The target is an anti-sigma factor antagonist from Streptomyces.

Target sequence: MNPLAARGPHRVTLATRADCTVITLTGDMDLDHVGPLRTALQEACAAPTAPERVVIDLSRLDFCDSAGLNALLHARSLCEQHRRTLTLTDPGPQFYRLLRITGTDALFDLSYPGTPDGSPDAAR

Starting binder sequence: SLERAKELGKEIEKVYKEIEKEAKKLGIKEKIEEFAEWMFEDAERAGGSVPLFSRLIDIPAGKSKKLKKLLFKYAKLLEEYFKELN

Modelled complex:
């Protein structure tokens, strides 16, 4: 394991749990940083023993632009193609605003385990 | 060039007015204005290096082929405009 991989501002990590595969996004998700997400999704979906549930944890995602959102829409299609479910957890206020503006919030299964009402933690 | 950027700015304004008119006719003016303003901000931040918006444009445009074409034209003009300014 490369110890410096955990220090990158755009770190994509994959962890397999008993009932899901968790992909954690840290930092920015833009055009230059979508490749690692694609690789992690391929890994999560490829193994015949991999869990059916794929979770993308957004709690450490600081910023996402149109390229990042497009990559997440592709992730939805890839998971569907491989008969996996995709859940996005803990979207921050910037990401949630992006989903609302683009109308794509209805395309994703969103989960907010840190809030009782499922709303983003926004400094409103 | 400054001349080219000025020409692109005029065309962007023209297309934006067409977008507003079509969105008003469809009853979604406020939604489309917010989306178009976000597109401008996204293109500005990227310096014109805007990824293909085709999937993202489809959702707010709904079934309107005219609105989709206008938003796509707007996206291309924004890309060219901000590349000219960099």
């Amino acid at each position: 394991m490369n110890p410096l991989a955990a220090r990158g501002p755009h770190r994509v990590t994959l962890a397999t749990r008993a009932d899901c595969t968790v992909i954690t996004l840290t930092g920015d998700m833009d055009l230059d940083h979508v490749g690692p997400l694609r690789t992690a999704l391929q890994e999560a979906c490829a193994a015949p023993t991999a869990p059916e549930r794929v979770v993308i944890d957004l709690s450490r995602l600081d910023f996402c632009d149109s390229a990042g959102l497009n990559a997440l829409l592709h992730a939805r299609s890839l998971c569907e193609q491989h008969r996996r479910t995709l859940t996005l957890t803990d979207p921050g206020p910037q990401f949630y605003r992006l989903l609302r503006i683009t109308g794509t919030d209805a395309l994703f299964d969103l989960s907010y385990p840190g809030t009782p009402d499922g709303s983003p933690d926004a400094a409103r | 060039s400054l001349e080219r950027a000025k020409e692109l700015g005029k065309e962007i304004e023209k297309v934006y007015k067409e977008i507003e008119k079509e969105a008003k006719k469809l009853g979604i003016k406020e939604k489309i204005e917010e989306f178009a303003e976000w597109m401008f901000e996204d293109a500005e931040r990227a310096g014109g290096s805007v990824p293909l918006f085709s999937r993202l444009i489809d959702i707010p445009a709904g079934k309107s082929k005219k609105l989709k074409k206008l938003l796509f034209k707007y996206a291309k003009l924004l890309e060219e405009y901000f590349k000219e300014l960099n």

All structures and binding effects described here are computed rather than measured, and the predictions may be mistaken.

## Design 1: R45I

The substitution R45I, in binder helix 2, ranks far lower than the starting binder, which remains the parent sequence. Arg45 lies against target Phe63, whereas the isoleucine variant cannot be placed reliably on the target. A short, branched side chain may lack the reach or charge this position needs.

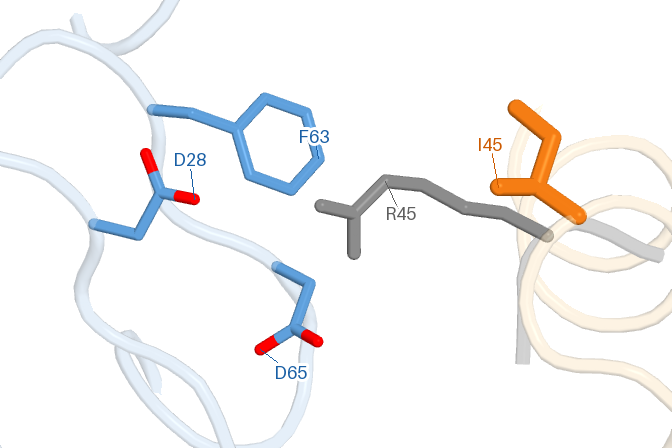
R45I overlaid on the parent pose near target Asp28, Phe63 and Asp65, with the old side chain gray, the new one orange and target residues blue. Only one of the repeated predictions is pictured each time, with dashes for its possible hydrogen bonds; the text counts only contacts that most of the models share.

## Design 2: D42L

D42L, also in helix 2, is predicted to weaken binding greatly and is dropped. Although Asp42 sits near the like charge of target Asp65, it hydrogen bonds to both the side chain and backbone of target Ser66. Leucine yields no dependable binding geometry, suggesting that these bonds outweigh any repulsion.

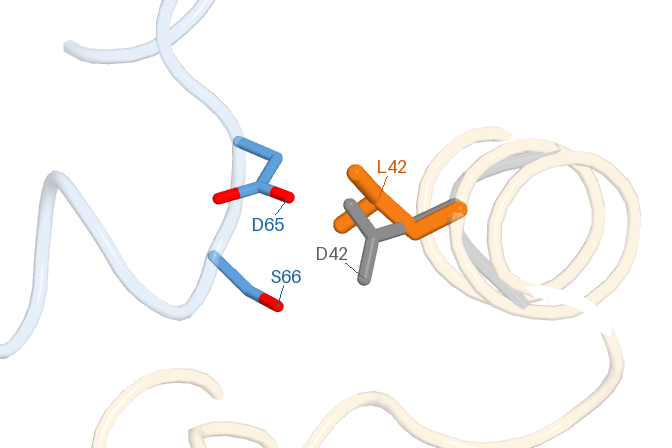
D42L overlaid on the parent pose, with target Asp65 and Ser66.

## Design 3: F35I

With F35I in helix 2, the design ranks far below the parent sequence and is discarded. Phe35 rests against target Ile101 and Thr102, but with isoleucine the arrangement of the complex is uncertain. Hydrophobicity alone appears insufficient, and the ring's size or flat shape may matter.

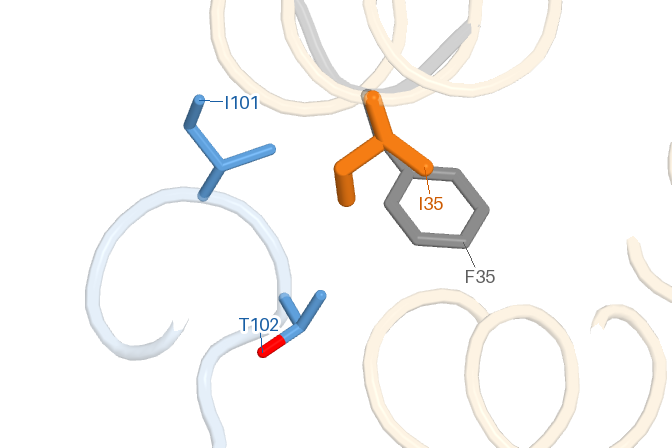
F35I superimposed on the parent pose beside target Ile101 and Thr102.

## Design 4: R55Y

The helix 3 variant R55Y is expected to be a weaker binder and is not retained. Arg55 only grazes target Asn70, Leu73 and His74, yet the tyrosine variant has no well-defined placement. Such marginal contacts do not explain the loss.

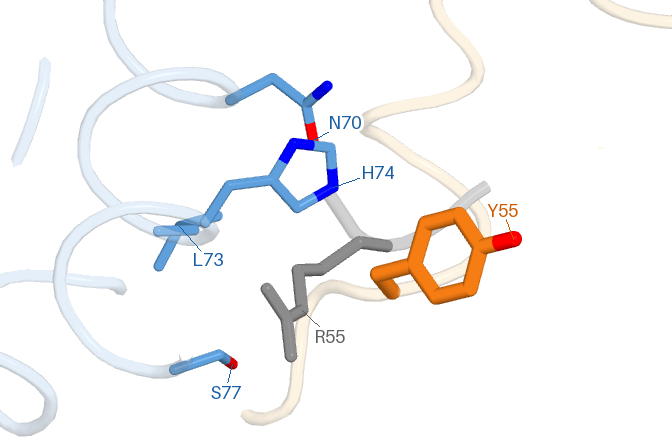
R55Y with target Asn70, Leu73, His74 and Ser77.

## Design 5: A46N

A46N, in helix 2, is predicted to strengthen binding substantially, and this design becomes the parent sequence. Ala46 has no consistent target contact, while asparagine hydrogen bonds to target Ser66. Elsewhere, binder Arg45 gains a salt bridge with target Asp30, and binder Leu52 gains packing against target Ala67 and a backbone hydrogen bond to target Asn70. The small amide plausibly helps seat both helices by adding a polar anchor beside binder Asp42.

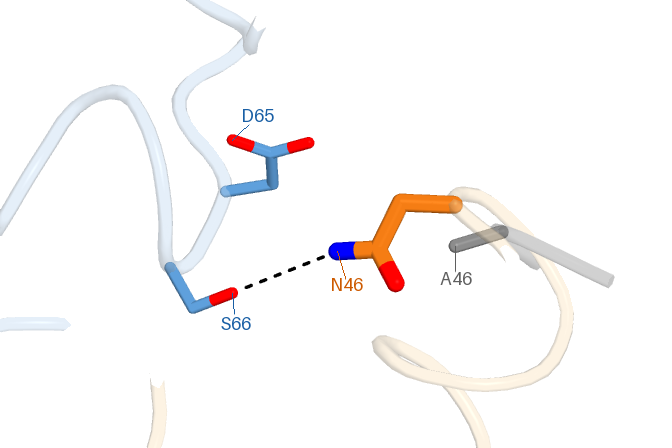
A46N beside target Asp65 and Ser66.

## Design 6: R55E

The modelled interface deteriorates with R55E, so the parent sequence stands. Arg55 makes no persistent contact in this parent, and glutamate only brushes target Leu73. Binder Val50 gains packing against target Leu31 and Ala67, as does binder Leu56 against target Leu73. However, binder Asn46 and Leu52 lose their recently acquired contacts, suggesting a shift that trades hydrogen bonds for less useful packing.

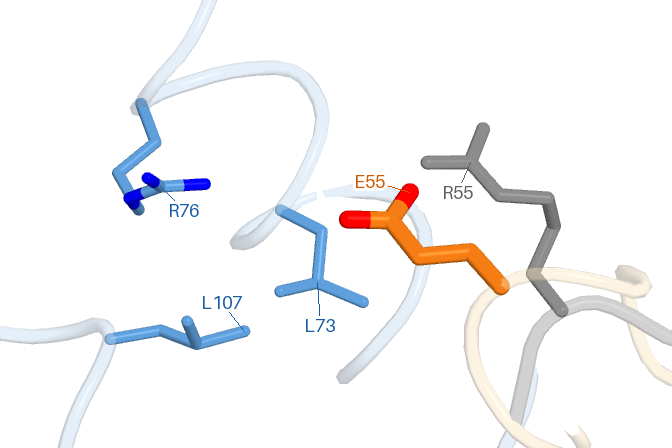
R55E with target Leu73, Arg76 and Leu107.

## Design 7: P60Q

P60Q, in helix 3, is predicted to improve binding and joins A46N in the parent sequence. Proline scarcely reaches target Thr102, whereas glutamine packs against it and hydrogen bonds to the backbone of target Ile101. Binder Leu56 also gains contact with Thr102. The benefit could come from these contacts or from removing proline, which tends to distort helices.

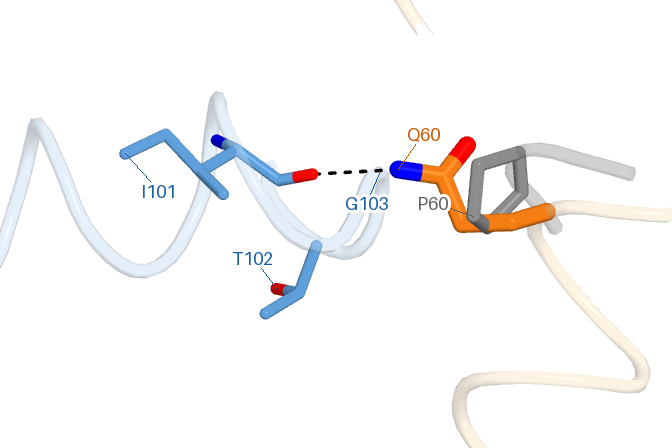
P60Q near target Ile101, Thr102 and Gly103.

## Design 8: R55M

R55M ranks about level with the parent sequence and is not adopted. Arg55 now lies against target Leu73, close to the positive charge of target Arg76. Methionine preserves the packing and removes the like-charge pairing, so that repulsion appears to cost little.

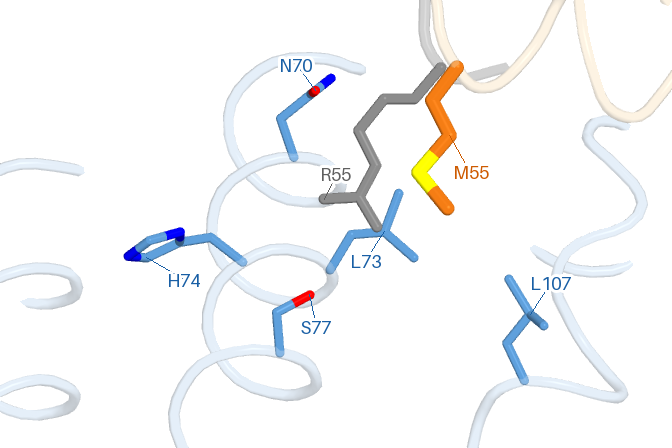
R55M among target Asn70, Leu73, His74, Ser77 and Leu107.

## Design 9: N46Y

The substitution N46Y is predicted to impair binding, and asparagine stays. Tyrosine packs against target Leu31 and Asp65 and hydrogen bonds to the latter, but the bond to target Ser66 is gone. Binder Arg45 also loses a salt bridge that it makes with target Asp28 in the parent. The bulky ring's added contacts apparently fail to offset these polar losses.

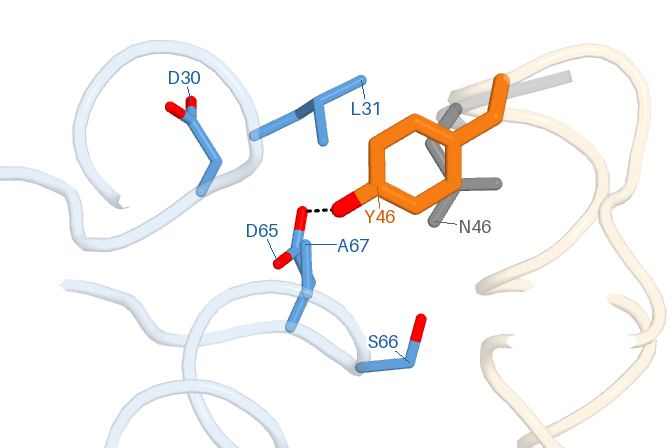
N46Y with target Asp30, Leu31, Asp65, Ser66 and Ala67.

## Design 10: Q60I

Predicted binding is essentially unchanged by Q60I, and the parent sequence keeps glutamine. Isoleucine gives up the backbone hydrogen bond and only skims target Ile101, Thr102 and Gly103, while binder Ile59 shifts from target Gly103 to Thr104. The glutamine bond therefore seems dispensable, and the earlier gain may owe more to the removal of proline.

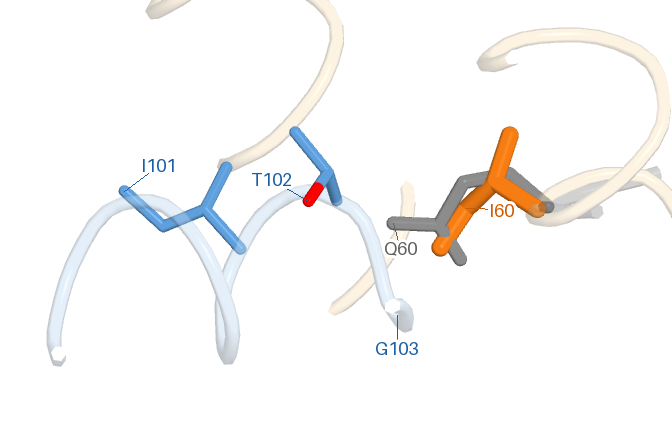
Q60I beside target Ile101, Thr102 and Gly103.

## Design 11: W38T

W38T, in helix 2, ranks far lower and is rejected. Trp38 spans target Ser66, Leu98, Ile101 and Thr102, and no reliable complex emerges with threonine. The small side chain probably cannot cover the largely nonpolar patch occupied by the indole ring.

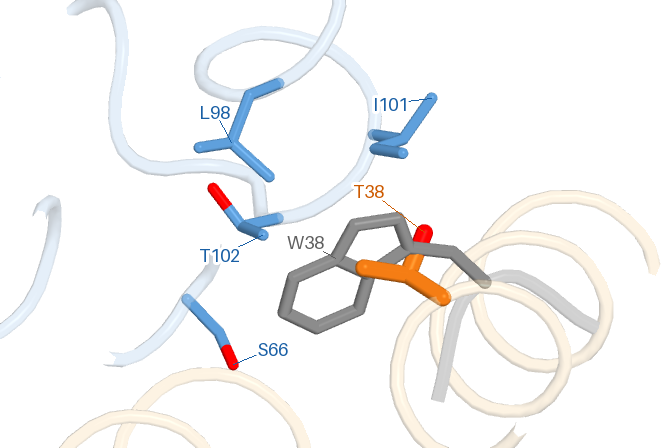
W38T with target Ser66, Leu98, Ile101 and Thr102.

## Design 12: N46K

The N46K design is expected to be a weaker binder than the parent sequence, which is retained. Lysine forms a salt bridge with target Asp65 in place of the hydrogen bond to target Ser66. As with tyrosine, engaging Asp65 seems a poor exchange for that bond, even with complementary charges.

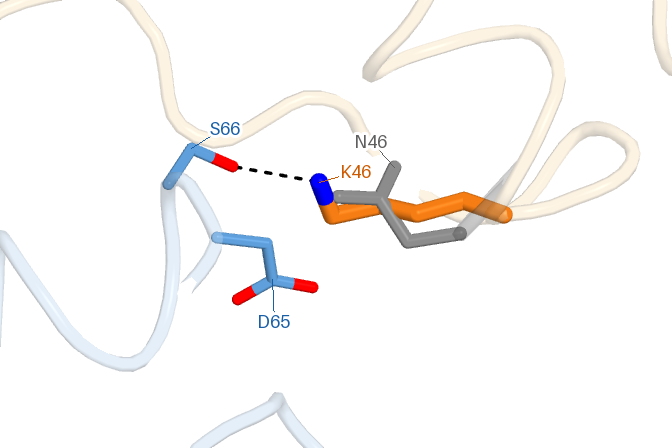
N46K near target Asp65 and Ser66.

## Design 13: F35I

F35I, now made in the parent carrying A46N+P60Q, is again predicted to impair binding severely and is dropped. Phe35 contacts target Thr102 in this background, and isoleucine leaves the binder without a convincing placement. The gains elsewhere do not appear to relieve the need for the ring.

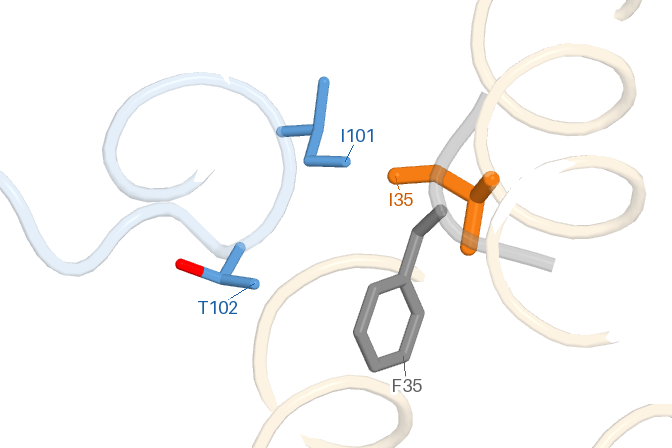
F35I with target Ile101 and Thr102.

## Design 14: L52N

With L52N in helix 3, the modelled interface deteriorates sharply, so leucine is kept. The backbone hydrogen bond to target Asn70 survives, but packing against target Ser66 and Ala67 disappears, along with the bond from binder Asn46 to Ser66. Binder Gln60 gains a bond to the backbone of target Thr102, which does not compensate. Leucine's nonpolar side chain probably supports the polar contacts around it.

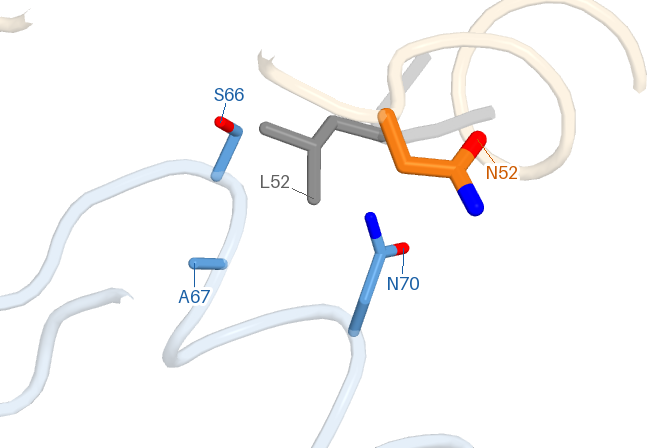
L52N beside target Ser66, Ala67 and Asn70.

## Design 15: L56A

L56A, one turn further along helix 3, is predicted to weaken binding greatly and is discarded. Leucine touches target Leu69 and Thr102, while alanine reaches only Thr102. Binder Ile59 gains contact with target Thr104, but the truncation likely leaves a gap over the hydrophobic Leu69.

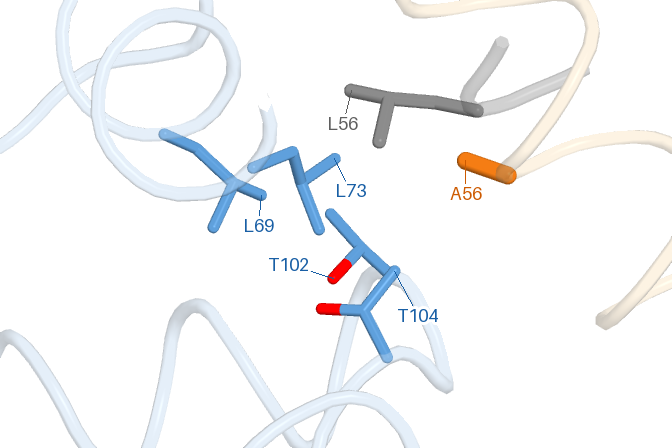
L56A with target Leu69, Leu73, Thr102 and Thr104.

## Design 16: R45V

R45V ranks lower than the parent sequence and is not carried forward. Arg45 forms salt bridges with target Asp28 and Asp30 and lies against target Phe63. Valine makes only glancing contact with target Asp65, to which binder Asn46 gains a hydrogen bond. Together with R45I, this suggests that the acidic loop suits a long, positively charged side chain.

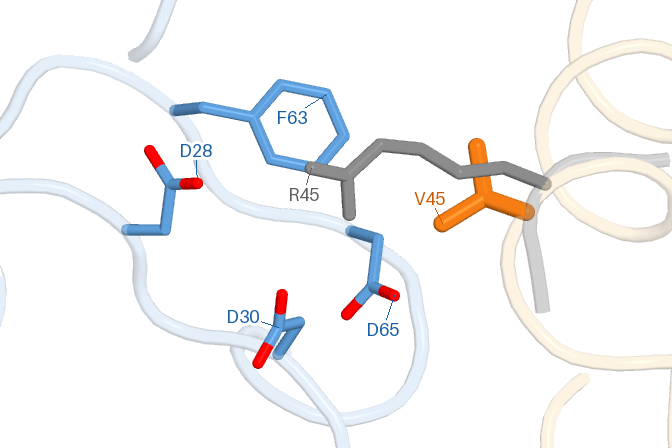
R45V with target Asp28, Asp30, Phe63 and Asp65.

## Final design and target preferences

The best design carries A46N+P60Q. It ranks far higher than the starting binder, and its interface is predicted with confidence.

Final binder sequence: SLERAKELGKEIEKVYKEIEKEAKKLGIKEKIEEFAEWMFEDAERNGGSVPLFSRLIDIQAGKSKKLKKLLFKYAKLLEEYFKELN

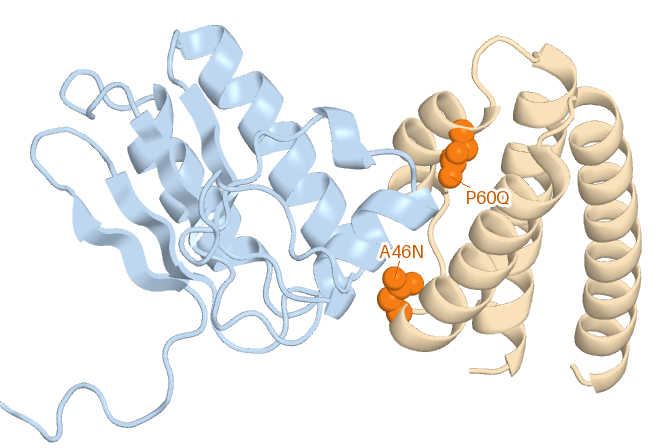
The final complex, with the target pale blue, the binder pale orange and the A46N+P60Q side chains as orange spheres.

The predictions favor a binder that combines hydrogen bonds to target Ser66 with broad nonpolar packing. On binder helix 2, this means large aromatic residues, Phe35 and Trp38, facing the target surface around Ile101 and Thr102. It also means compact polar residues, Asp42 and Asn46, bonded to target Ser66, and a long cationic Arg45 reaching target Asp28 and Asp30. On binder helix 3, leucine is favored at position 52, against target Ser66 and Ala67, and at position 56, against target Leu69 and Thr102.

Binder position 60 accepts glutamine or isoleucine, with proline less favorable. Position 55 accepts arginine or methionine, while tyrosine and glutamate rank lower in the backgrounds tested. The predictions argue against shrinking the aromatic residues or Leu56, making Leu52 polar, or replacing Asp42 or Arg45 with aliphatic residues. They also disfavor larger residues at position 46 that engage target Asp65 at the expense of Ser66.